# A nanobody meets a SnoaL-like domain: changes at the interface, one trial at a time

The target is a SnoaL-like domain-containing protein from Streptomyces, and the binder is a nanobody.

Target sequence: MTVPTSREVLEGFLSALQAHGARQAFERYAVEDYVQHNPNAGKGREGAIAYLEEEAAKGGRATVKRIIGDGEMVALHLHMEFADGSPDLAIVDIWRVENGKLVEHWGVAQEISKASVSAMF

Starting binder sequence: QVQLVESGGGLVQAGGSLRLSCAASGFTSNILMTRWYRQAPGKEREWVAAIFIASGNTYYADSVKGRFTISRDNAKNTVYLQMNSLKPEDTAVYYCNVLTFSAAFGFGQYWGQGTQVTVSA

Backbone model:
């Protein structure tokens, strides 16, 4: 069996996240010294788990729009809806993948404007 | 050290007005959006209003539209909630919430400690 692509790793992670929650998904698909470029998250994989469990407890829906993989990098484009009714966001999550594991993460977010002349997705 | 400090709460009669402030300090990432939430005794925390920093666009929950106005003073790094035509049902602890974004540090979320608003009949 060959080494999974960065896209396959992300898809497995997202499937595990949906089915089993953040801890099991990160423990299966991310390295212990996982680097998160979010200043609210604690260090390593444990910090990322804690952060995402806190966000998940608030509710809401993330709808995948696109996944783009290229070599070791993979990006996820998603629509974030908050259960509390606050304004939606368009989010791109970017990961670096090594040896079938998520090792580093970045994110960007954008307002979904009602005044946009084009659809945001 | 990132801090959000709410102020301006108090006791007011129905029909009155209050202006809440959320003073931010210690942020090194760009603020994407500042939100106000409130929590009445025995109820879940609910979203009230939001302002996107780049666009200046504002958004409101239906229950406060036309009565509350969110605004920002960039020189003071402070966001305000002007609350007019207050009703007893507006009684709650009000919390300010900041979402940050940075290409280097990712997506972050911060909460203040809250300020009490009490509206008497």
């Amino acid at each position: 069996m060959t080494v999974p692509t960065s896209r396959e790793v992300l898809e497995g992670f997202l499937s595990a996240l949906q089915a089993h929650g953040a801890r099991q998904a990160f423990e299966r698909y991310a390295v212990e010294d996982y680097v998160q470029h979010n200043p609210n998250a604690g260090k390593g994989r444990e910090g990322a788990i804690a952060y995402l469990e806190e966000e998940a407890a608030k509710g809401g829906r993330a709808t995948v729009k696109r996944i783009i993989g290229d070599g070791e990098m993979v990006a996820l484009h998603l629509h974030m809806e908050f259960a509390d009714g606050s304004p939606d966001l368009a989010i791109v999550d970017i990961w670096r993948v090594e040896n079938g594991k998520l090792v580093e993460h970045w994110g960007v977010a954008q307002e979904i404007s009602k005044a946009s002349v084009s659809a945001m997705f | 050290q990132v801090q959000l400090v709410e102020s301006g709460g108090g006791l007011v009669q129905a029909g009155g007005s209050l202006r809440l402030s959320c003073a931010a300090s210690g942020f090194t990432s760009n603020i994407l959006m500042t939100r106000w939430y409130r929590q009445a005794p025995g109820k879940e925390r609910e979203w009230v209003a939001a302002i996107f920093i780049a666009s200046g666009n504002t958004y409101y929950a239906d229950s406060v539209k036309g009565r509350f106005t969110i605004s920002r003073d960039n020189a003071k790094n402070t966001v305000y909630l002007q609350m007019n035509s207050l009703k007893p049902e507006d009684t709650a602890v009000y919390y300010c919430n900041v979402l940050t974004f940075s290409a280097a540090f990712g997506f972050g979320q911060y909460w203040g400690q809250g300020t009490q608003v009490t509206v008497s009949a």

Every structure and every binding outcome described here is computed; none has been measured in the laboratory.

## Histidine in place of Phe52

Per the model, histidine in place of Phe52 probably impairs recognition of the target, so the mutant is set aside. Residues are counted sequentially along each chain as shown, and this one sits in CDR2 of the binder. The model cannot place the loop reliably on the target either before or after the mutation, so there are no contacts to compare. The chemistry does change clearly: a large, greasy aromatic ring gives way to a smaller, more polar one. A loss of hydrophobic surface may be the reason, but that is only an inference.

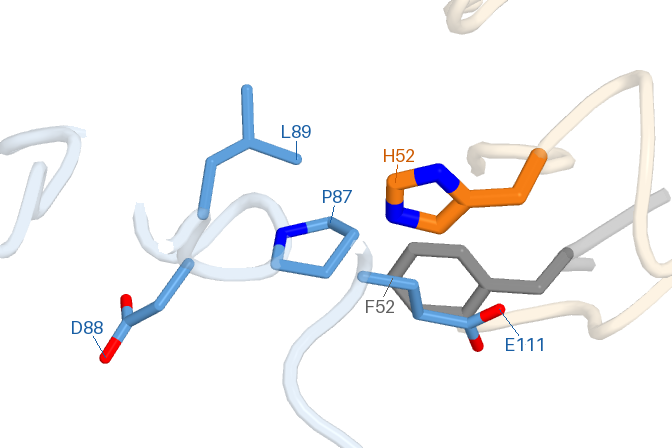
Close-up of histidine (orange) in place of Phe52 (gray) on the binder, with target residues Pro87, Asp88, Leu89 and Glu111 in blue. Here and below, any dashes link polar atoms that lie close in one sampled model; some don't hold up in repeat predictions, and the text doesn't count them.

## Methionine in place of Arg35 and arginine in place of Phe52

Re: methionine in place of Arg35 together with arginine in place of Phe52 on this binder, the mutant is predicted to bind the target more loosely, and it is not kept. Arg35 belongs to CDR1 and Phe52 to CDR2. One mutation removes a positive charge and the other adds one, while also exchanging an aromatic ring for a long polar chain. Neither position has a dependable placement before or after. Because the two mutations come together, the predicted loss cannot be assigned to either one.

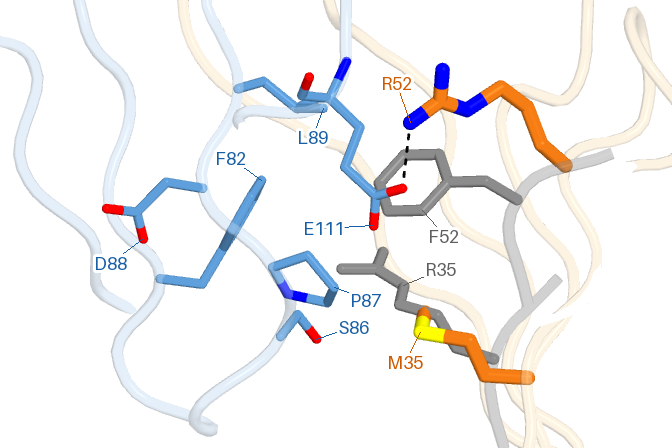
Close-up of arginine in place of Phe52 and methionine in place of Arg35, with target residues Phe82, Ser86, Pro87, Asp88, Leu89 and Glu111.

## Methionine in place of Phe105

In the mutant with methionine in place of Phe105, the bond with the target is predicted to be about as strong as in the best design so far, which stays unchanged. Phe105 lies in CDR3. Methionine is also large and hydrophobic, but flexible and without an aromatic ring. That shared greasy character may be why little changes, although the model offers no trustworthy contacts for either residue.

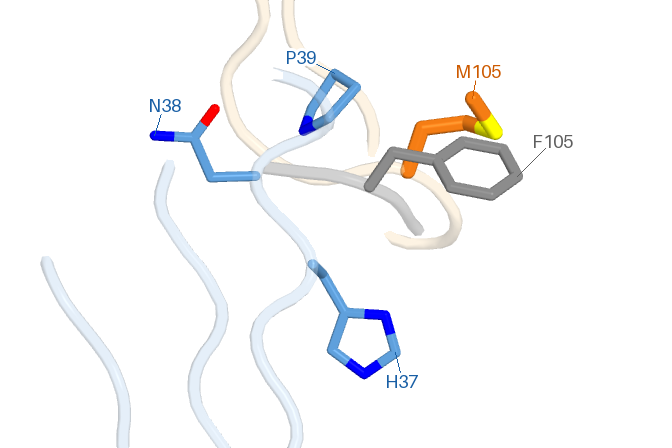
Close-up of methionine in place of Phe105, with target residues His37, Asn38 and Pro39.

## Tyrosine in place of Phe52 and threonine in place of Ser55

Summary line: tyrosine in place of Phe52, threonine in place of Ser55, and predicted binding to the target. Direction: none to speak of, and the best design so far carries on without them. Both residues are in CDR2, and both mutations are conservative. Tyrosine keeps the aromatic ring and adds a hydroxyl; threonine keeps the hydroxyl and adds a methyl group. Such close resemblance may explain the flat result. The pose is still too uncertain to show what either side chain does.

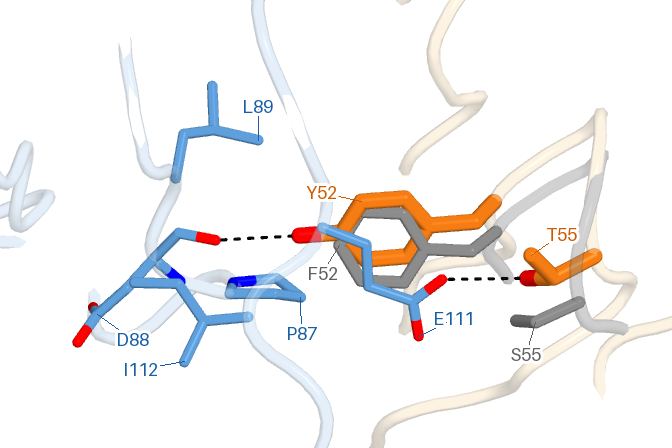
Close-up of tyrosine in place of Phe52 and threonine in place of Ser55, with target residues Pro87, Asp88, Leu89, Glu111 and Ile112.

## Asparagine in place of Ala50, tryptophan in place of Tyr59 and leucine in place of Phe105

Adding asparagine in place of Ala50, tryptophan in place of Tyr59 and leucine in place of Phe105 to the binder should make binding weaker, according to the prediction, and the trio is dropped. The first two positions are in CDR2 and the third is in CDR3. Together the mutations put a polar group where there was a small methyl, remove a tyrosine hydroxyl while enlarging the ring system, and trade an aromatic side chain for an aliphatic one. With three changes at once and no reliable contacts, the cause stays open.

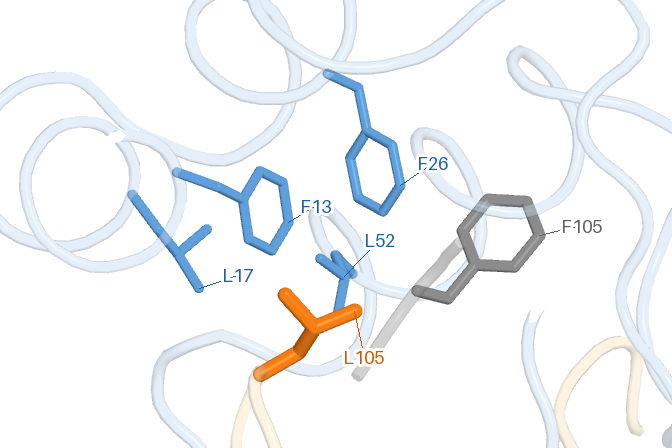
Close-up of leucine in place of Phe105, the old binder laid onto the new pose, with target residues Phe13, Leu17, Phe26 and Leu52.

## Valine in place of Ala50

Per the model, valine in place of Ala50 probably impairs recognition of the target, and alanine stays. This mutant changes only the one CDR2 position. Valine remains hydrophobic, so polarity is not the issue; what differs is size, since valine is bulkier and branched close to the backbone. Crowding is a plausible reason, but with no dependable placement of either residue it cannot be checked.

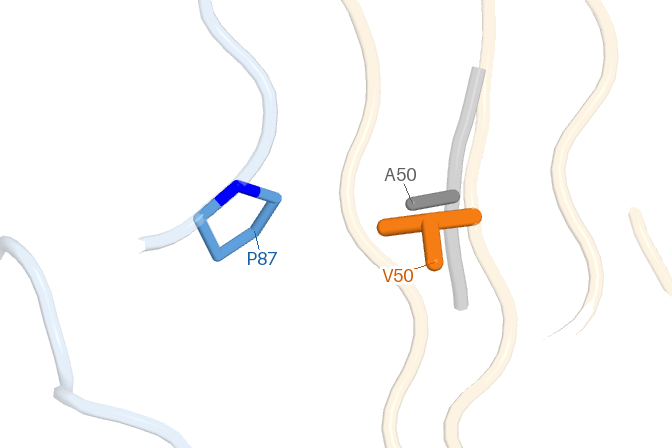
Close-up of valine in place of Ala50, with target residue Pro87.

## Glutamate in place of Ser55

Re: glutamate in place of Ser55 on this binder, the mutant is predicted to bind the target much like the best design so far, so serine is retained. The original CDR2 serine has no reliable placement. The new glutamate comes only fleetingly near the target's Glu111. Both side chains are normally negatively charged, so this is not a meeting from which one would expect a gain.

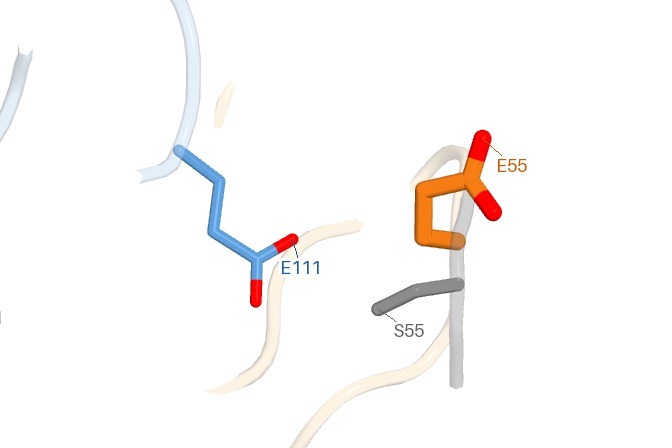
Close-up of glutamate in place of Ser55, with target residue Glu111.

## Serine in place of Gly106

In the mutant with serine in place of Gly106, the bond with the target is predicted to be far stronger than in the best design so far, and serine is carried forward. The position is in CDR3. Glycine there had no trustworthy placement; the serine now rests against the target's Tyr51. Glycine has no side chain and leaves a loop unusually free, so one inference is that serine helps by limiting that freedom while adding a small polar group. As the only change in this mutant, it accounts for the whole predicted gain.

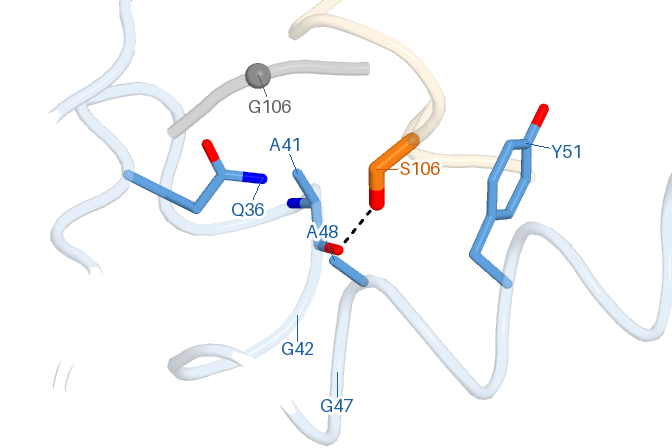
Close-up of serine in place of Gly106, the old binder laid onto the new pose, with target residues Gln36, Ala41, Gly42, Gly47, Ala48 and Tyr51.

## Tyrosine in place of Phe101

Summary line: tyrosine in place of Phe101 and predicted binding to the target. Direction: none, and phenylalanine stays for now. In the best design so far, this CDR3 residue hydrogen-bonds through its backbone to the target's Asn38 and lies against Asn38 and Gly107. Tyrosine keeps the backbone bond, adds a hydrogen bond to Asp93, and reaches Ile91, Asp93, Gly107, Val108 and Ala109. Elsewhere on the binder, Leu32 newly meets Ala109 and Phe105 meets Leu78. The contacts look richer, yet the prediction does not improve, and nothing in them explains why.

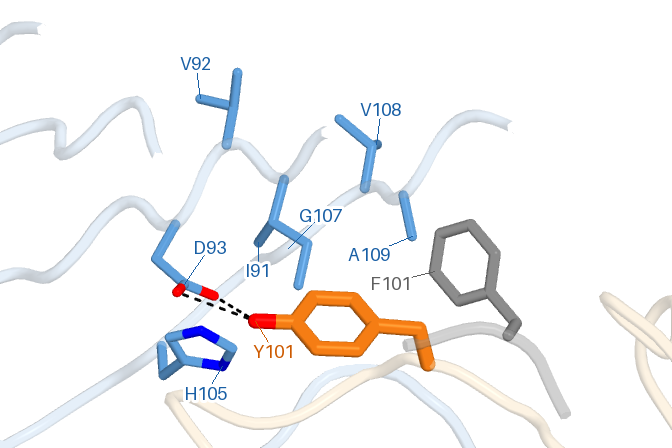
Close-up of tyrosine in place of Phe101, with target residues Ile91, Val92, Asp93, His105, Gly107, Val108 and Ala109.

## Serine in place of Phe101 and phenylalanine in place of Ala104

Adding serine in place of Phe101 and phenylalanine in place of Ala104 to the binder should make binding tighter, and both CDR3 mutations are carried forward. Position 101 gives up its backbone bond to Asn38 and its contact with Gly107, leaving only a light touch on Asn38. Position 104 keeps its backbone hydrogen bond to Asp93, and its new ring settles against the target's Ala62, Leu78 and Met80. The binder's Phe105 also gains a backbone bond to Asp93, while Phe107 loses its contact with Met80. A large hydrophobic ring suits these mostly nonpolar neighbors, which may underlie the gain, but the two mutations are not separated here.

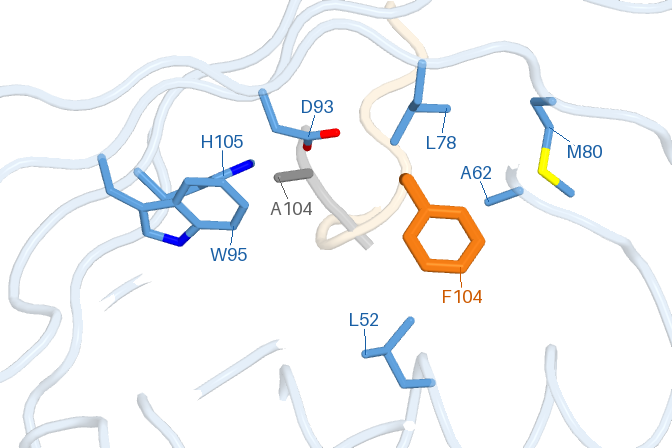
Close-up of phenylalanine in place of Ala104, with target residues Leu52, Ala62, Leu78, Met80, Asp93, Trp95 and His105.

## Tryptophan in place of Phe52 and proline in place of Ala103

Per the model, tryptophan in place of Phe52 with proline in place of Ala103 probably impairs recognition of the target severely, and neither is kept. Beforehand, Phe52 in CDR2 lies against the target's Pro87, Leu89 and Glu111, and Ala103 in CDR3 against Gly107. Afterwards, neither position can be placed with confidence. Tryptophan is bulkier than phenylalanine, and proline restricts the backbone, so either could disturb the fit; the trial cannot say which does.

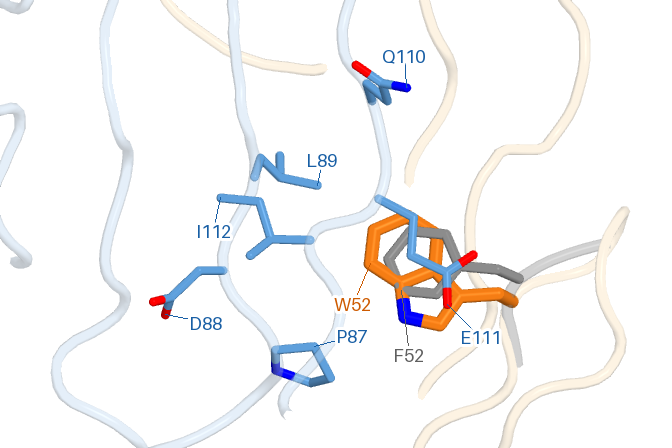
Close-up of tryptophan in place of Phe52, with target residues Pro87, Asp88, Leu89, Gln110, Glu111 and Ile112.

## Asparagine in place of Gly108

Re: asparagine in place of Gly108 on this binder, the mutant is predicted to bind the target more tightly, and it becomes the best design so far. Glycine at this CDR3 position makes no lasting contact. Asparagine lies against the target's Asn38 and Pro39 and hydrogen-bonds to Asn40. Around it, Phe107 regains Met80 and Gln109 forms a backbone bond to Asn40, while Tyr110 gives up its own bond to Asn40. A polar side chain facing polar asparagines is a reasonable explanation, and here the mutation stands alone.

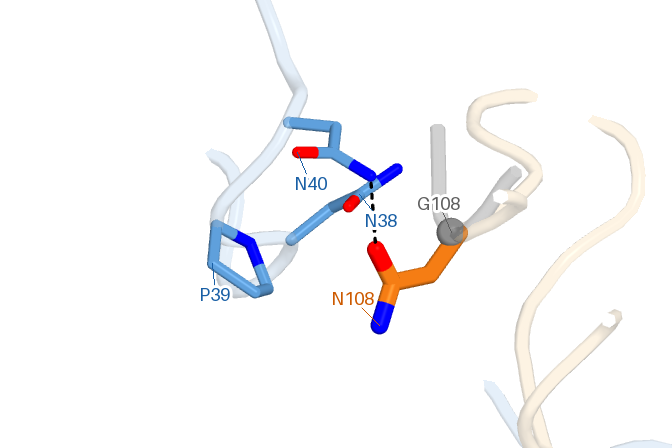
Close-up of asparagine in place of Gly108, with target residues Asn38, Pro39 and Asn40.

## Isoleucine in place of Ser101 and tyrosine in place of Phe107

In the mutant with isoleucine in place of Ser101 and tyrosine in place of Phe107, the bond with the target is predicted to be far weaker than in the best design so far, so both are discarded. Both positions are in CDR3. Isoleucine gains a contact with the target's Val108, where serine had nothing steady. Phe107 starts with backbone bonds to Asn38 and Tyr51 and with its ring against Tyr51, Met80, Phe82 and Ile91; tyrosine keeps only the bond to Tyr51 and the contact with Phe82. The binder's Leu32, Ala103 and Phe104 each lose a contact as well. Placing a polar hydroxyl among largely hydrophobic neighbors may contribute, though the paired isoleucine keeps this uncertain.

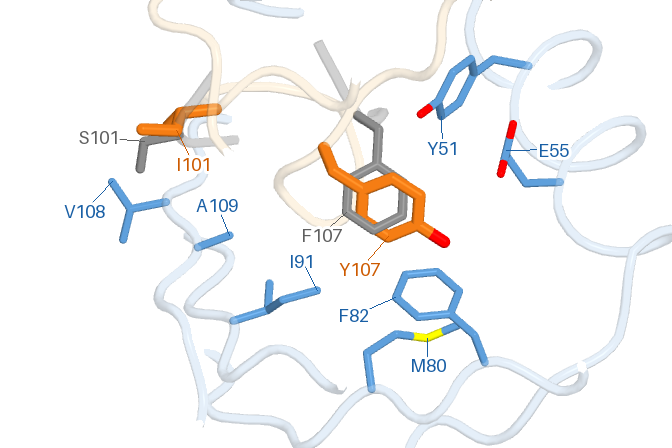
Close-up of tyrosine in place of Phe107 and isoleucine in place of Ser101, with target residues Tyr51, Glu55, Met80, Phe82, Ile91, Val108 and Ala109.

## Asparagine in place of Tyr110

Summary line: asparagine in place of Tyr110 and predicted binding to the target. Direction: downward, and tyrosine stays. This residue is near the end of CDR3, where the tyrosine lies against the target's Asn40. The smaller asparagine makes no steady contact. Hydrogen bonds to Asn40 from Asn108 and from the backbone of Gln109 disappear too, as does the backbone bond from Phe107 to Asn38. Loss of the large aromatic side chain is a likely contributor in this setting.

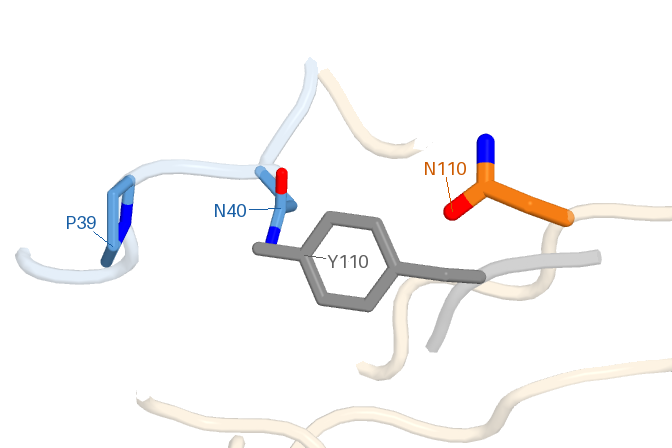
Close-up of asparagine in place of Tyr110, with target residues Pro39 and Asn40.

## Lysine in place of Thr100 and glycine in place of Ala103

Adding lysine in place of Thr100 and glycine in place of Ala103 to the binder should make binding tighter, and both CDR3 mutations are carried forward. Position 100 has no steady contact with the target before or after. At position 103, alanine's contact with Gly107 gives way to faint brushes with Ile91, Val92, Asp93, Gly107 and Val108. Nearby, Phe104 now reaches Leu52 and Tyr110 hydrogen-bonds to Asn40, while Asn108 leaves Pro39. Glycine's flexibility might let the loop resettle, but the contributions of the two mutations remain unseparated.

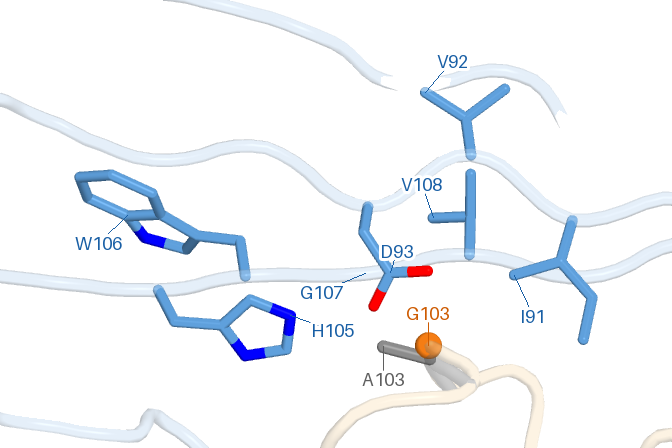
Close-up of glycine in place of Ala103, with target residues Ile91, Val92, Asp93, His105, Trp106, Gly107 and Val108.

## Leucine in place of Ile53, lysine in place of Thr58 and asparagine in place of Tyr110

Per the model, leucine in place of Ile53, lysine in place of Thr58 and asparagine in place of Tyr110 together probably enhance recognition of the target, and all three are carried forward. Position 53, in CDR2, has no steady contact in either form. Lys58, also in CDR2, only grazes the target's Lys114, and two positive charges give no obvious reason for a gain. In CDR3, Asn110 keeps the hydrogen bond to Asn40 but loses the broader contact that tyrosine made. The same asparagine was predicted to be harmful on its own in an earlier background, so its effect seems to depend on its surroundings. The contacts do not explain the improvement.

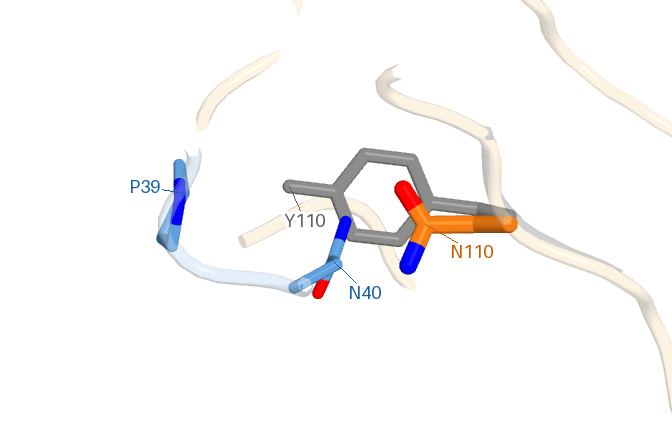
Close-up of asparagine in place of Tyr110, with target residues Pro39 and Asn40.

## The overall best design

The last mutant is the overall best, and it is predicted to bind far better than the starting nanobody.

Final binder sequence: QVQLVESGGGLVQAGGSLRLSCAASGFTSNILMTRWYRQAPGKEREWVAAIFLASGNKYYADSVKGRFTISRDNAKNTVYLQMNSLKPEDTAVYYCNVLKSSGFFSFNQNWGQGTQVTVSA

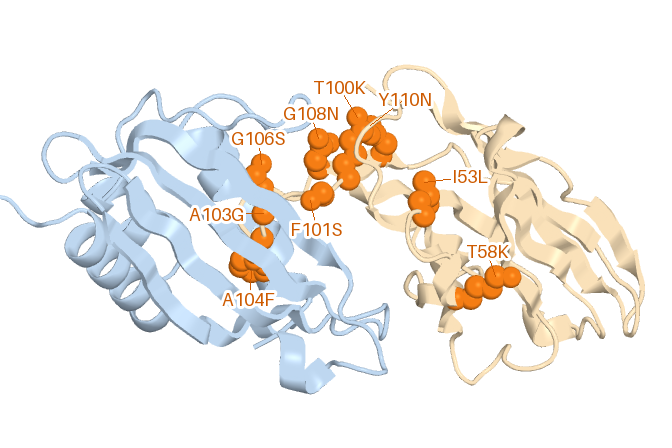
The whole final complex, with the target in pale blue, the binder in pale orange, and the side chains that differ from the start as orange spheres.

## What this target wants from a binder

The predictions favor a CDR3 that brings aromatic rings to the target's hydrophobic surface. In the final model, Phe104 sits among Leu52, Ala62, Leu78, Met80 and Ile91; Phe105 meets Phe13, Leu17, Leu52 and Trp95; and Phe107 meets Tyr51, Phe82 and Ile91. Methionine at 105 looks tolerable, though it was tried only before the pose became reliable. Tyrosine at 107 is best avoided, with the caution that it was tested only alongside isoleucine at 101.

Around these rings, small polar side chains suit the target's Gln36, Asn38 and Asn40. Serine at 106 and asparagine at 108 have the clearest support, since each was tested alone and each replaced a glycine. Ser106 finally hydrogen-bonds to Gln36 and Asn38, and Asn108 to Asn40. Position 110 calls for more care: asparagine is unfavorable in one background and part of a favorable trio in another.

In CDR2, the predictions favor keeping alanine at 50, where valine alone does harm, and an aromatic residue of moderate size at 52, beside Pro87, Leu89 and Glu111. Histidine there is unfavorable by itself; arginine and tryptophan appear only in unfavorable pairs. Near Glu111, Ser55, Asn57 and Tyr59 all offer hydrogen bonds, and a glutamate at 55 brings no predicted benefit.

The broader lesson is to match greasy rings to the hydrophobic surface and small polar groups to the asparagine-rich loop, and to retest a mutation when its surroundings change.